# Antibody substitutions at a helical patch on Erysipelothrix glutaredoxin

This site on a glutaredoxin from Erysipelothrix poses a problem of mixed chemistry. Its helices and neighbouring loops place nonpolar leucine, alanine and proline beside polar amides and charges of both signs. An antibody Fv has to cover the nonpolar surface without stranding polar groups that would otherwise be in water. All structures and binding effects reported here come from prediction, and none from measurement.

Target sequence: MTKIMMLTQDNCPKCMALKNYLELGLRNKYAEHIEVVKREDDPERFKSIALEHGIMATPVLIGGGEVLVDTNPSKVNAFFEKII

Starting Fv: VH: EVQLVESGGGLVQPGGSLRLSCAASEFTISSYDMSWVRQAPGKGLEWVSVILSAGNTYYADSVKGRFTISRDSSKNTLYLQMNSLRAEDTAVYYCARLTEHLAPEYWGQGTLVTVSS VL: DIQMTQPPSPLFASVGDRVTITCRASQSAFDQLAWYQQKPGKAPKLLIYKADELESGVPSRFSGSGSETEFTLTISSLQPDDFATYYCQQYLLVPWTFGQGTKVEIK

Structure prediction before any mutation:
Amino acid sequence: MTKIMMLTQDNCPKCMALKNYLELGLRNKYAEHIEVVKREDDPERFKSIALEHGIMATPVLIGGGEVLVDTNPSKVNAFFEKII
Amino acid sequence: EVQLVESGGGLVQPGGSLRLSCAASEFTISSYDMSWVRQAPGKGLEWVSVILSAGNTYYADSVKGRFTISRDSSKNTLYLQMNSLRAEDTAVYYCARLTEHLAPEYWGQGTLVTVSS
Amino acid sequence: DIQMTQPPSPLFASVGDRVTITCRASQSAFDQLAWYQQKPGKAPKLLIYKADELESGVPSRFSGSGSETEFTLTISSLQPDDFATYYCQQYLLVPWTFGQGTKVEIK
Repeated sequence: MTKIMMLTQDNCPKCMALKNYLELGLRNKYAEHIEVVKREDDPERFKSIALEHGIMATPVLIGGGEVLVDTNPSKVNAFFEKII
Repeated sequence: EVQLVESGGGLVQPGGSLRLSCAASEFTISSYDMSWVRQAPGKGLEWVSVILSAGNTYYADSVKGRFTISRDSSKNTLYLQMNSLRAEDTAVYYCARLTEHLAPEYWGQGTLVTVSS
Repeated sequence: DIQMTQPPSPLFASVGDRVTITCRASQSAFDQLAWYQQKPGKAPKLLIYKADELESGVPSRFSGSGSETEFTLTISSLQPDDFATYYCQQYLLVPWTFGQGTKVEIK
């Protein structure tokens, strides 16, 4: 099963928006494909992944050799449709 | 033609309860996302609640813990159970079927709820 | 929560005018924004969704634009049937929220 990492953190309005879109807008269609890596829950793993991919802000979706930084709905749709 | 008909509105005292119904025709209610939206007399629109086709429910903060959205597939009807009613709940209540993009597309004509001593 | 703000109402206009109605979000709603028309005693009618997608059966004089935090509904040539109140609504983040409405009145 293809896995997508979602890097996220507290106090992040765009992180909340992405979570809402994945849950409500996409009806959890991709939920089983997503692994959430939250800075506050696993800071060392978060930091390692962010450094590996040059991540400067959250949220971000990572998978299939792709990194999506601008997580607007249409780009999120295209990202999952390309990889899944 | 999709139709939504609300009923069950009326006059109720503060602290009382009321159940609104929304009868759906020309589609299966459990196959769509459904919402309640209200409008106080002379005021703007306020989202109240949504039930997604999968059964997930969400509420506005002003009604959370007091209102419950539900549906009955055998009657093809959406419900809003309203408890602990307050004067600020006075409004016309609309039910709506949402598009696949979650925008309310089909609306009923509304049912008036008046909460007054 | 995302607060939606529509500038002052009423907006006075004449038949044939180009009318623009703005809507501002307190944080990005991306393109997850709808516009509704409502006439007295009637339910709202969906005009635009996804910020700029025209709902089926809506006259082409209506158009939407904008993204993120600033959105505009445009009526290219106001018709007598267009005197009504217009609401924007974001559906990105629960609680979903509406603007206060902008009433278009005859000048």

The prefixes H: and L: mark the antibody's heavy and light chains, and unprefixed residues belong to the target. Numbering is sequential along each chain shown.

In the starting model, H:Asp33 forms a salt bridge with Arg27, and H:Tyr58 hydrogen-bonds to Glu23. H:Leu52, H:Tyr58, H:Leu102 and L:Trp96 gather around Leu24. CDR-L3 lies along Met16, Ala17 and Asn20, while CDR-L1 meets Asn72 and Pro73. Each trial modifies the running best, initially this design, and is compared with it.

## Trial 1: H:N56F

Our model estimates that H:N56F greatly diminishes binding. In CDR-H2, H:Asn56 only grazes Glu23, and the phenylalanine only grazes Asn28. A nonpolar ring may be poorly suited to these polar neighbours, though such faint contacts hardly explain so large a loss. The starting design stays.

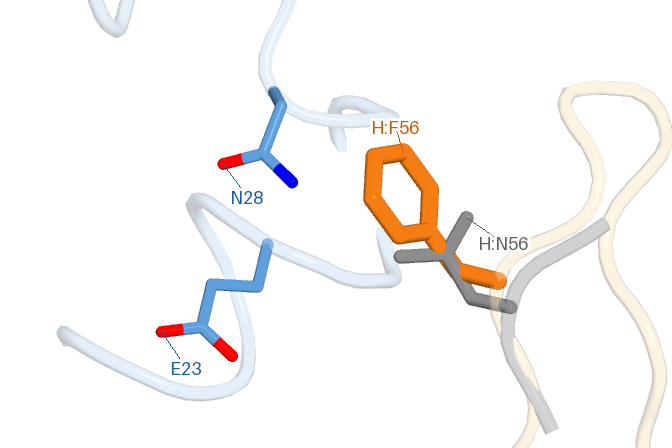
H:N56F near Glu23 and Asn28, with the old side chain in gray, the new one in orange and target residues in blue. Here and below, any dashes link polar atoms that lie close in one sampled model; some don't hold up in repeat predictions, and the text doesn't count them.

## Trial 2: H:E100R + H:P104A

Given H:E100R + H:P104A, the model expects improved binding. Both sit in CDR-H3. H:Arg100 keeps the glutamate's backbone hydrogen bond to Arg27, position 104 has no persistent target contact before or after, and H:Leu102 stops packing against Arg27. These contacts do not account for the gain. Replacing proline might relax the loop, but neither substitution can be credited separately. Both enter the running best.

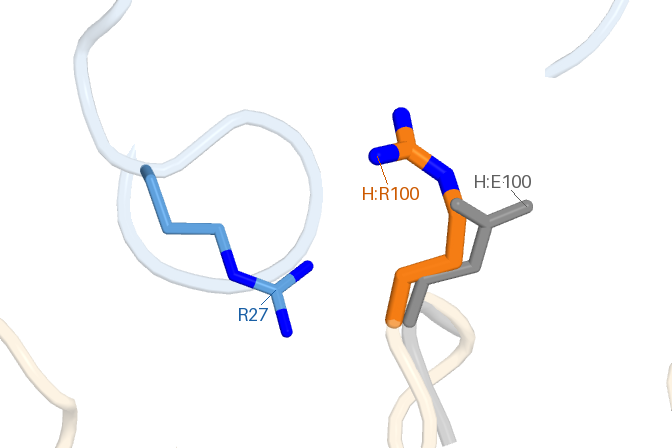
H:E100R beside Arg27.

## Trial 3: H:L102F + L:Q32L

For H:L102F + L:Q32L, the predicted binding call is much weaker. Beforehand, H:Leu102 rests on Leu24 and L:Gln32 on Pro73. The variant cannot be placed reliably on the target, so its contacts are unknown. The larger ring might crowd Leu24, or the glutamine's polar tip might be missed. Neither substitution is kept.

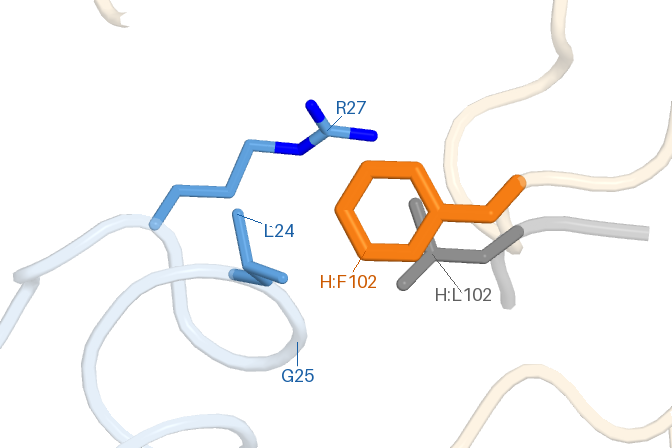
H:L102F with Leu24, Gly25 and Arg27.

## Trial 4: H:L52F + L:F30L

Our model estimates that H:L52F + L:F30L sharply reduces binding. H:Leu52 had packed against Leu24, and L:Phe30 against Asn72 and Pro73, but now no trustworthy binding arrangement emerges. Both positions stay hydrophobic, which suggests that shape matters at one or both. The pair is dropped.

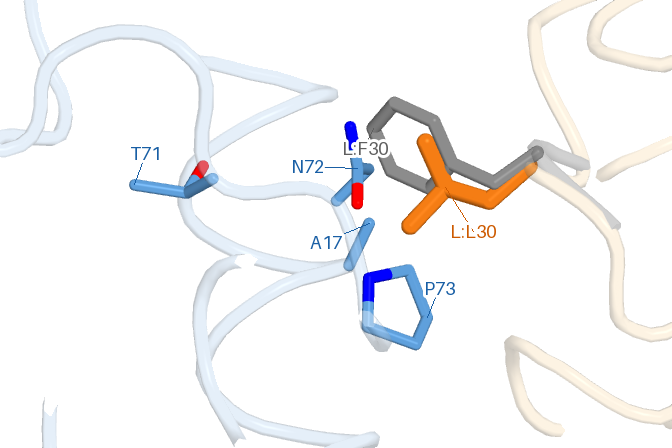
L:F30L near Ala17, Thr71, Asn72 and Pro73, with the variant overlaid on the earlier design's pose.

## Trial 5: L:L93I

With L:L93I, the model expects better binding. This CDR-L3 side chain moves its packing from Met16 and Asn20 to Ala17, and H:Leu102 regains its contact with Arg27. Isoleucine branches closer to the backbone than leucine, which plausibly seats it better against the small, nonpolar alanine. L:Ile93 is carried forward.

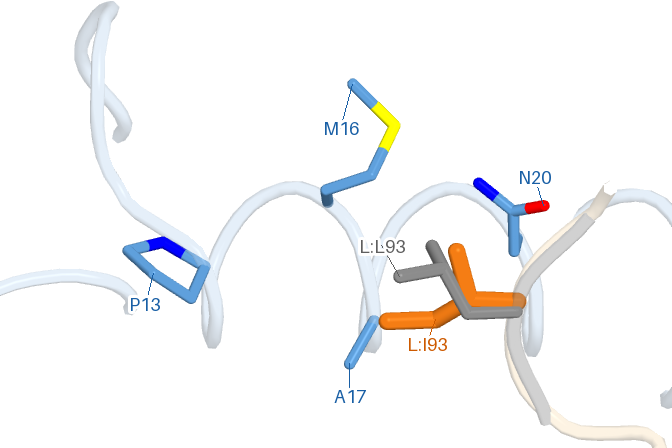
L:L93I among Pro13, Met16, Ala17 and Asn20.

## Trial 6: H:V50Y + H:L102F

The predicted call for H:V50Y + H:L102F is greatly weakened binding. In the running best, H:Val50 brushes Leu24, while H:Leu102 lies against Leu24 and Arg27. The variant's placement is too uncertain to assign contacts. Adding aromatic bulk at both positions may overfill the space around Leu24. H:Phe102 also featured in trial 3, but it is never tested alone. The running best stands.

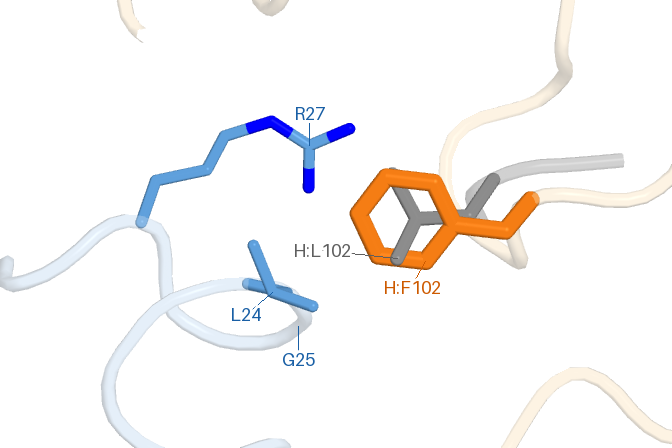
H:L102F beside Leu24, Gly25 and Arg27.

## Trial 7: H:T99M + L:F30Y

Our model estimates that H:T99M + L:F30Y boosts binding. H:Met99 makes the same backbone hydrogen bond to Arg27 as the threonine it replaces, and L:Tyr30 covers Asn72 and Pro73 as phenylalanine did. Tyrosine keeps the ring and adds a hydroxyl that could suit a partly polar edge, though no new hydrogen bond appears. The contacts leave the source of the gain unresolved, and both substitutions are adopted.

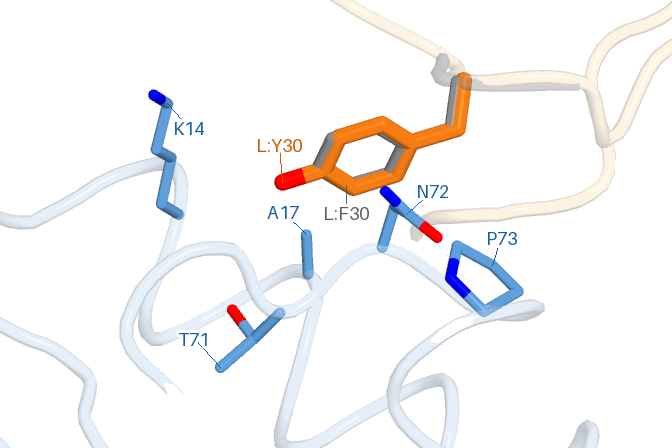
L:F30Y with Lys14, Ala17, Thr71, Asn72 and Pro73.

## Trial 8: L:Y30E

Given L:Y30E, the model expects far weaker binding. Glutamate still reaches Asn72 and Pro73, so the partners are the same while the chemistry differs. An aromatic face stacks well on a proline ring, whereas a carboxylate offers little nonpolar surface and is costly to shield from water. That probably explains the drop. L:Tyr30 stays.

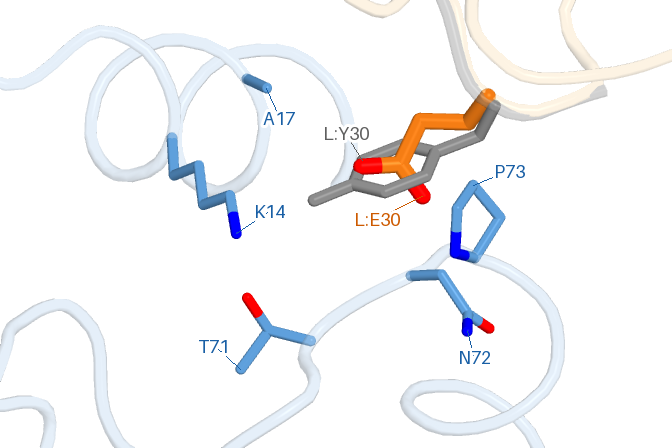
L:Y30E with Lys14, Ala17, Thr71, Asn72 and Pro73.

## Trial 9: H:D33E

For H:D33E, predicted binding is essentially unchanged. Both acids form the salt bridge from CDR-H1 to Arg27. The long, flexible arginine can presumably accommodate an extra methylene in its partner. With no clear gain, H:Asp33 is retained.

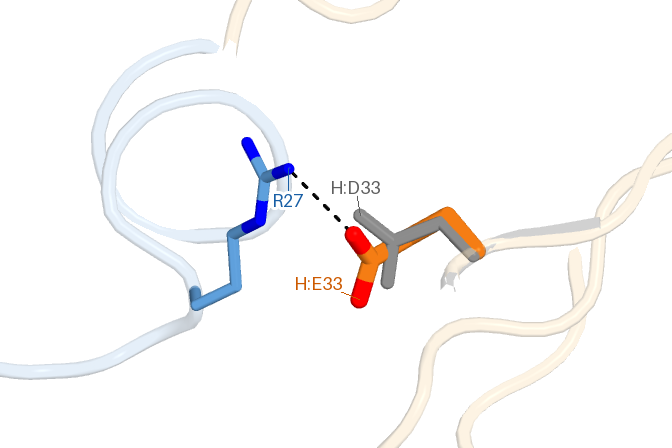
H:D33E opposite Arg27.

## Trial 10: L:I93H

Our model estimates that L:I93H diminishes binding. Histidine keeps the isoleucine's contact with Ala17 and also reaches Met16. Leucine touched Met16 too and likewise trailed isoleucine, so a compact nonpolar fit at Ala17 seems to count for more than wider reach. The polar imidazole may also suit this surface poorly. L:Ile93 remains.

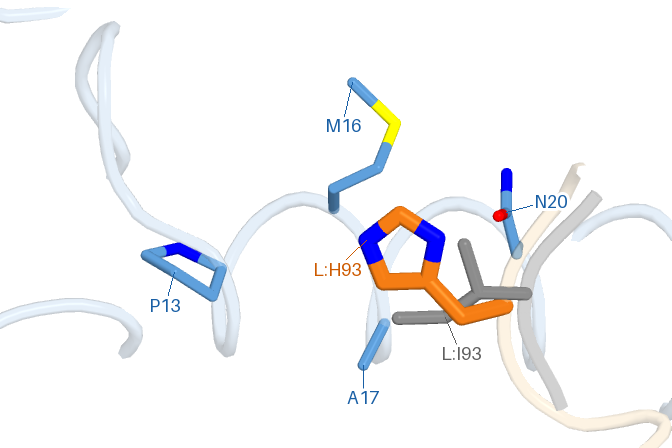
L:I93H among Pro13, Met16, Ala17 and Asn20.

## Trial 11: H:Y58L + L:D31F

Given H:Y58L + L:D31F, the model expects much poorer binding. H:Leu58 still packs against Leu24 but cannot make the tyrosine's hydrogen bond to Glu23. L:Asp31 had skimmed Pro73, and its replacement has no lasting contact with the target. The missing hydrogen bond is a plausible cause, although the light-chain change may contribute. Both are discarded.

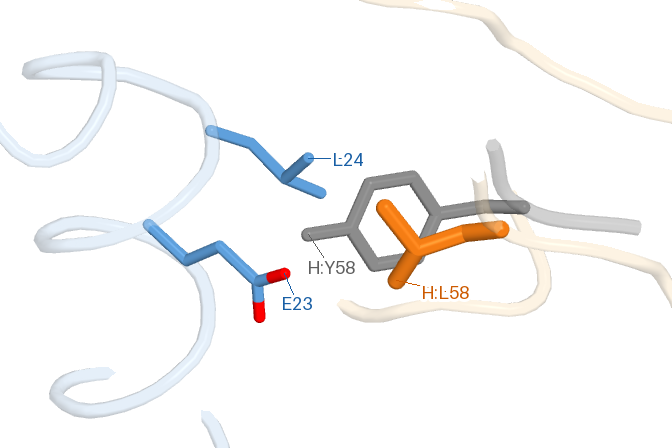
H:Y58L beside Glu23 and Leu24.

## Trial 12: H:Y58I + L:L92R

The predicted call for H:Y58I + L:L92R is a steep loss of binding, and the model finds no dependable pose. Isoleucine lacks the hydroxyl that H:Tyr58 offered Glu23, while arginine brings a long, charged side chain to where L:Leu92 met Ala17. Either could disrupt the interface. The running best is unchanged.

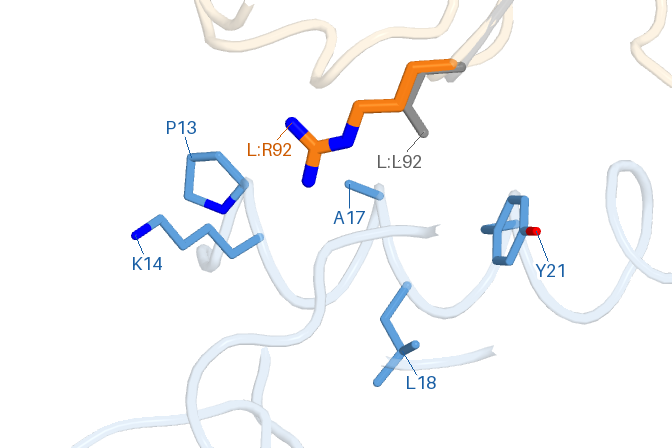
L:L92R near Pro13, Lys14, Ala17, Leu18 and Tyr21, with the variant overlaid on the earlier design's pose.

## Trial 13: H:R100Y

Our model estimates that H:R100Y leaves binding about the same. Tyrosine preserves the backbone hydrogen bond to Arg27 and adds packing against that residue, without evident benefit. A positive charge therefore appears unnecessary at this position. H:Arg100 is kept.

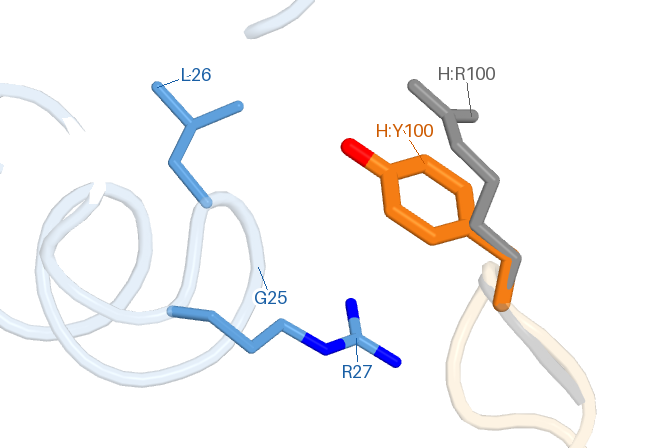
H:R100Y near Gly25, Leu26 and Arg27.

## Trial 14: L:Y30L + L:L92E

With L:Y30L + L:L92E, the model expects greatly diminished binding. The pair removes the ring that covered Asn72 and Pro73 and puts an acid in place of the leucine on Ala17. No reliable complex is predicted. Disturbing both light-chain packing sites may be too costly, but their shares cannot be separated. Neither change is carried forward.

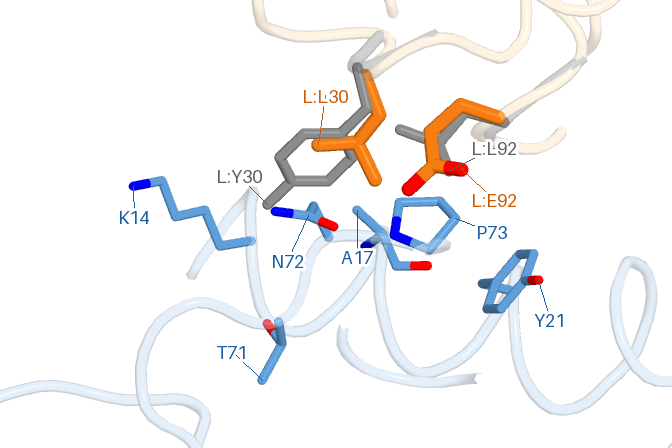
L:Y30L + L:L92E near Lys14, Ala17, Tyr21, Thr71, Asn72 and Pro73, with the variant overlaid on the earlier design's pose.

## Trial 15: H:R100K

For H:R100K, the predicted call is roughly level with the running best. Lysine maintains the backbone hydrogen bond to Arg27. Together with the tyrosine result, this fits an interaction made through the main chain that tolerates quite different side chains. H:Arg100 stays.

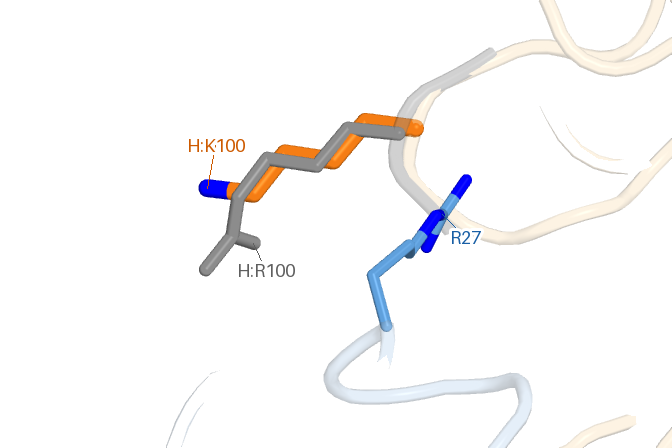
H:R100K beside Arg27.

## Trial 16: H:D33M + L:Y30F

Our model estimates that H:D33M + L:Y30F greatly weakens binding. Methionine packs against Arg27 but forfeits the salt bridge, while the restored L:Phe30 still covers Asn72 and Pro73. Elsewhere, H:Leu102 shifts from Arg27 to Gly25, and L:Val94 gains packing against Asn20. Since phenylalanine served in earlier designs, the lost charge pairing is the likelier cause, though it is not isolated here. The pair is rejected.

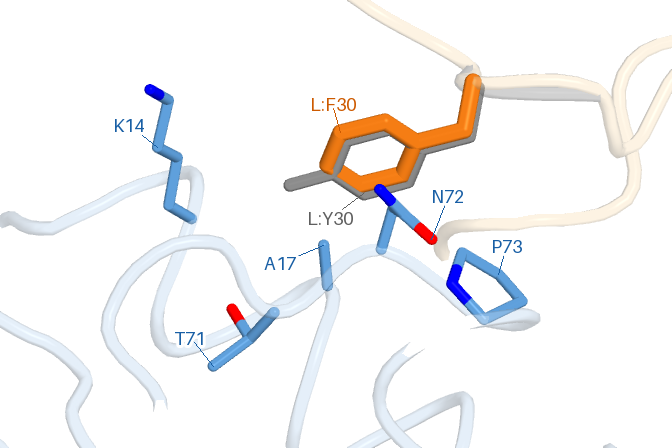
L:Y30F with Lys14, Ala17, Thr71, Asn72 and Pro73.

## Trial 17: H:Y58L + L:Y30L

Given H:Y58L + L:Y30L, the model expects far poorer binding and cannot settle on a pose. Leucines replace both the tyrosine that engaged Glu23 and Leu24 and the one that lay over Asn72 and Pro73. Every variant carrying L:Leu30 has lacked a reliable pose, which hints that the ring matters, although each had a second substitution. Both tyrosines are retained.

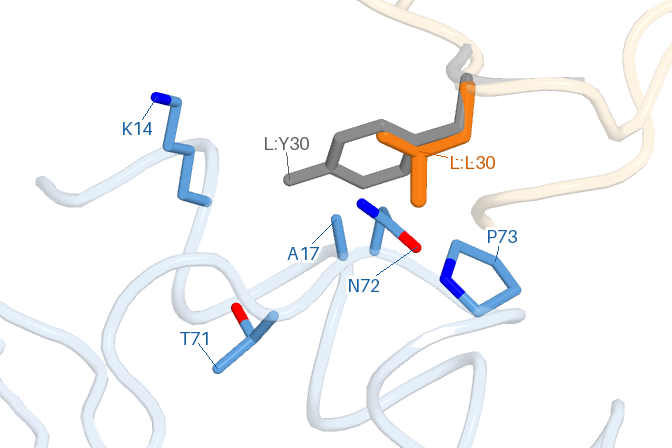
L:Y30L near Lys14, Ala17, Thr71, Asn72 and Pro73, with the variant overlaid on the earlier design's pose.

## Trial 18: H:R100T + L:D31T

The predicted call for H:R100T + L:D31T is weaker binding. H:Thr100 keeps the backbone hydrogen bond to Arg27, while L:Thr31 loses the aspartate's marginal contact with Pro73. So small a contact change explains little. Either threonine might alter the shape of its loop, and neither is kept.

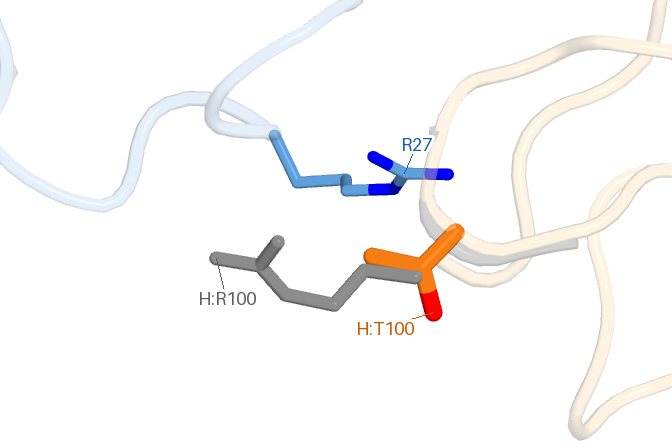
H:R100T beside Arg27.

## The resulting design

The overall best is the design from trial 7, carrying H:T99M + H:E100R + H:P104A + L:F30Y + L:L93I. It is predicted to bind far better than the starting Fv, and its interface is modelled with confidence.

Final Fv: VH: EVQLVESGGGLVQPGGSLRLSCAASEFTISSYDMSWVRQAPGKGLEWVSVILSAGNTYYADSVKGRFTISRDSSKNTLYLQMNSLRAEDTAVYYCARLMRHLAAEYWGQGTLVTVSS VL: DIQMTQPPSPLFASVGDRVTITCRASQSAYDQLAWYQQKPGKAPKLLIYKADELESGVPSRFSGSGSETEFTLTISSLQPDDFATYYCQQYLIVPWTFGQGTKVEIK

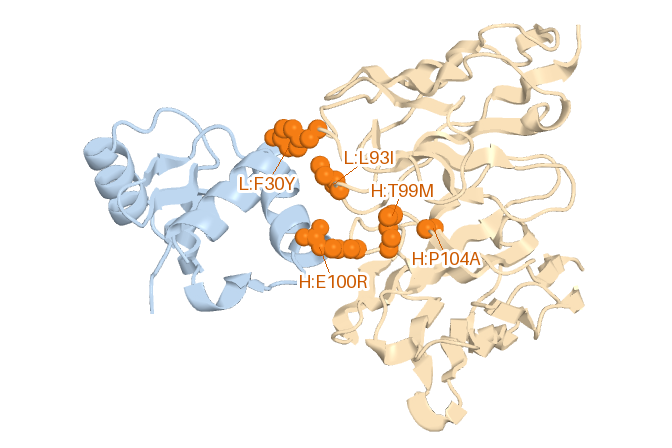
The whole final complex, with the target in pale blue, the binder in pale orange and side chains that differ from the start as orange spheres.

## What this target wants from a binder

At Arg27, the predictions favor an acid at H:33, either aspartate or glutamate, supported by backbone hydrogen bonds from H:99 and H:100. Arginine, lysine and tyrosine serve about equally at H:100. Around Leu24, they favor keeping H:Leu52, H:Leu102 and L:Trp96, together with H:Tyr58, which also hydrogen-bonds to Glu23.

On the light-chain side, they favor aliphatic packing against Ala17 from L:Leu92 and L:Ile93, alongside the backbone hydrogen bond from L:Val94 to Asn20. Asn72 and Pro73 appear best covered by an aromatic ring at L:30, with L:Gln32 also against the proline.

Single substitutions argue against glutamate at L:30, histidine at L:93 and phenylalanine at H:56. With less certainty, because the changes came in pairs, the predictions also disfavor extra aromatic bulk around Leu24, charge at L:92, leucine at L:30, and losing either the acid at H:33 or the tyrosine at H:58.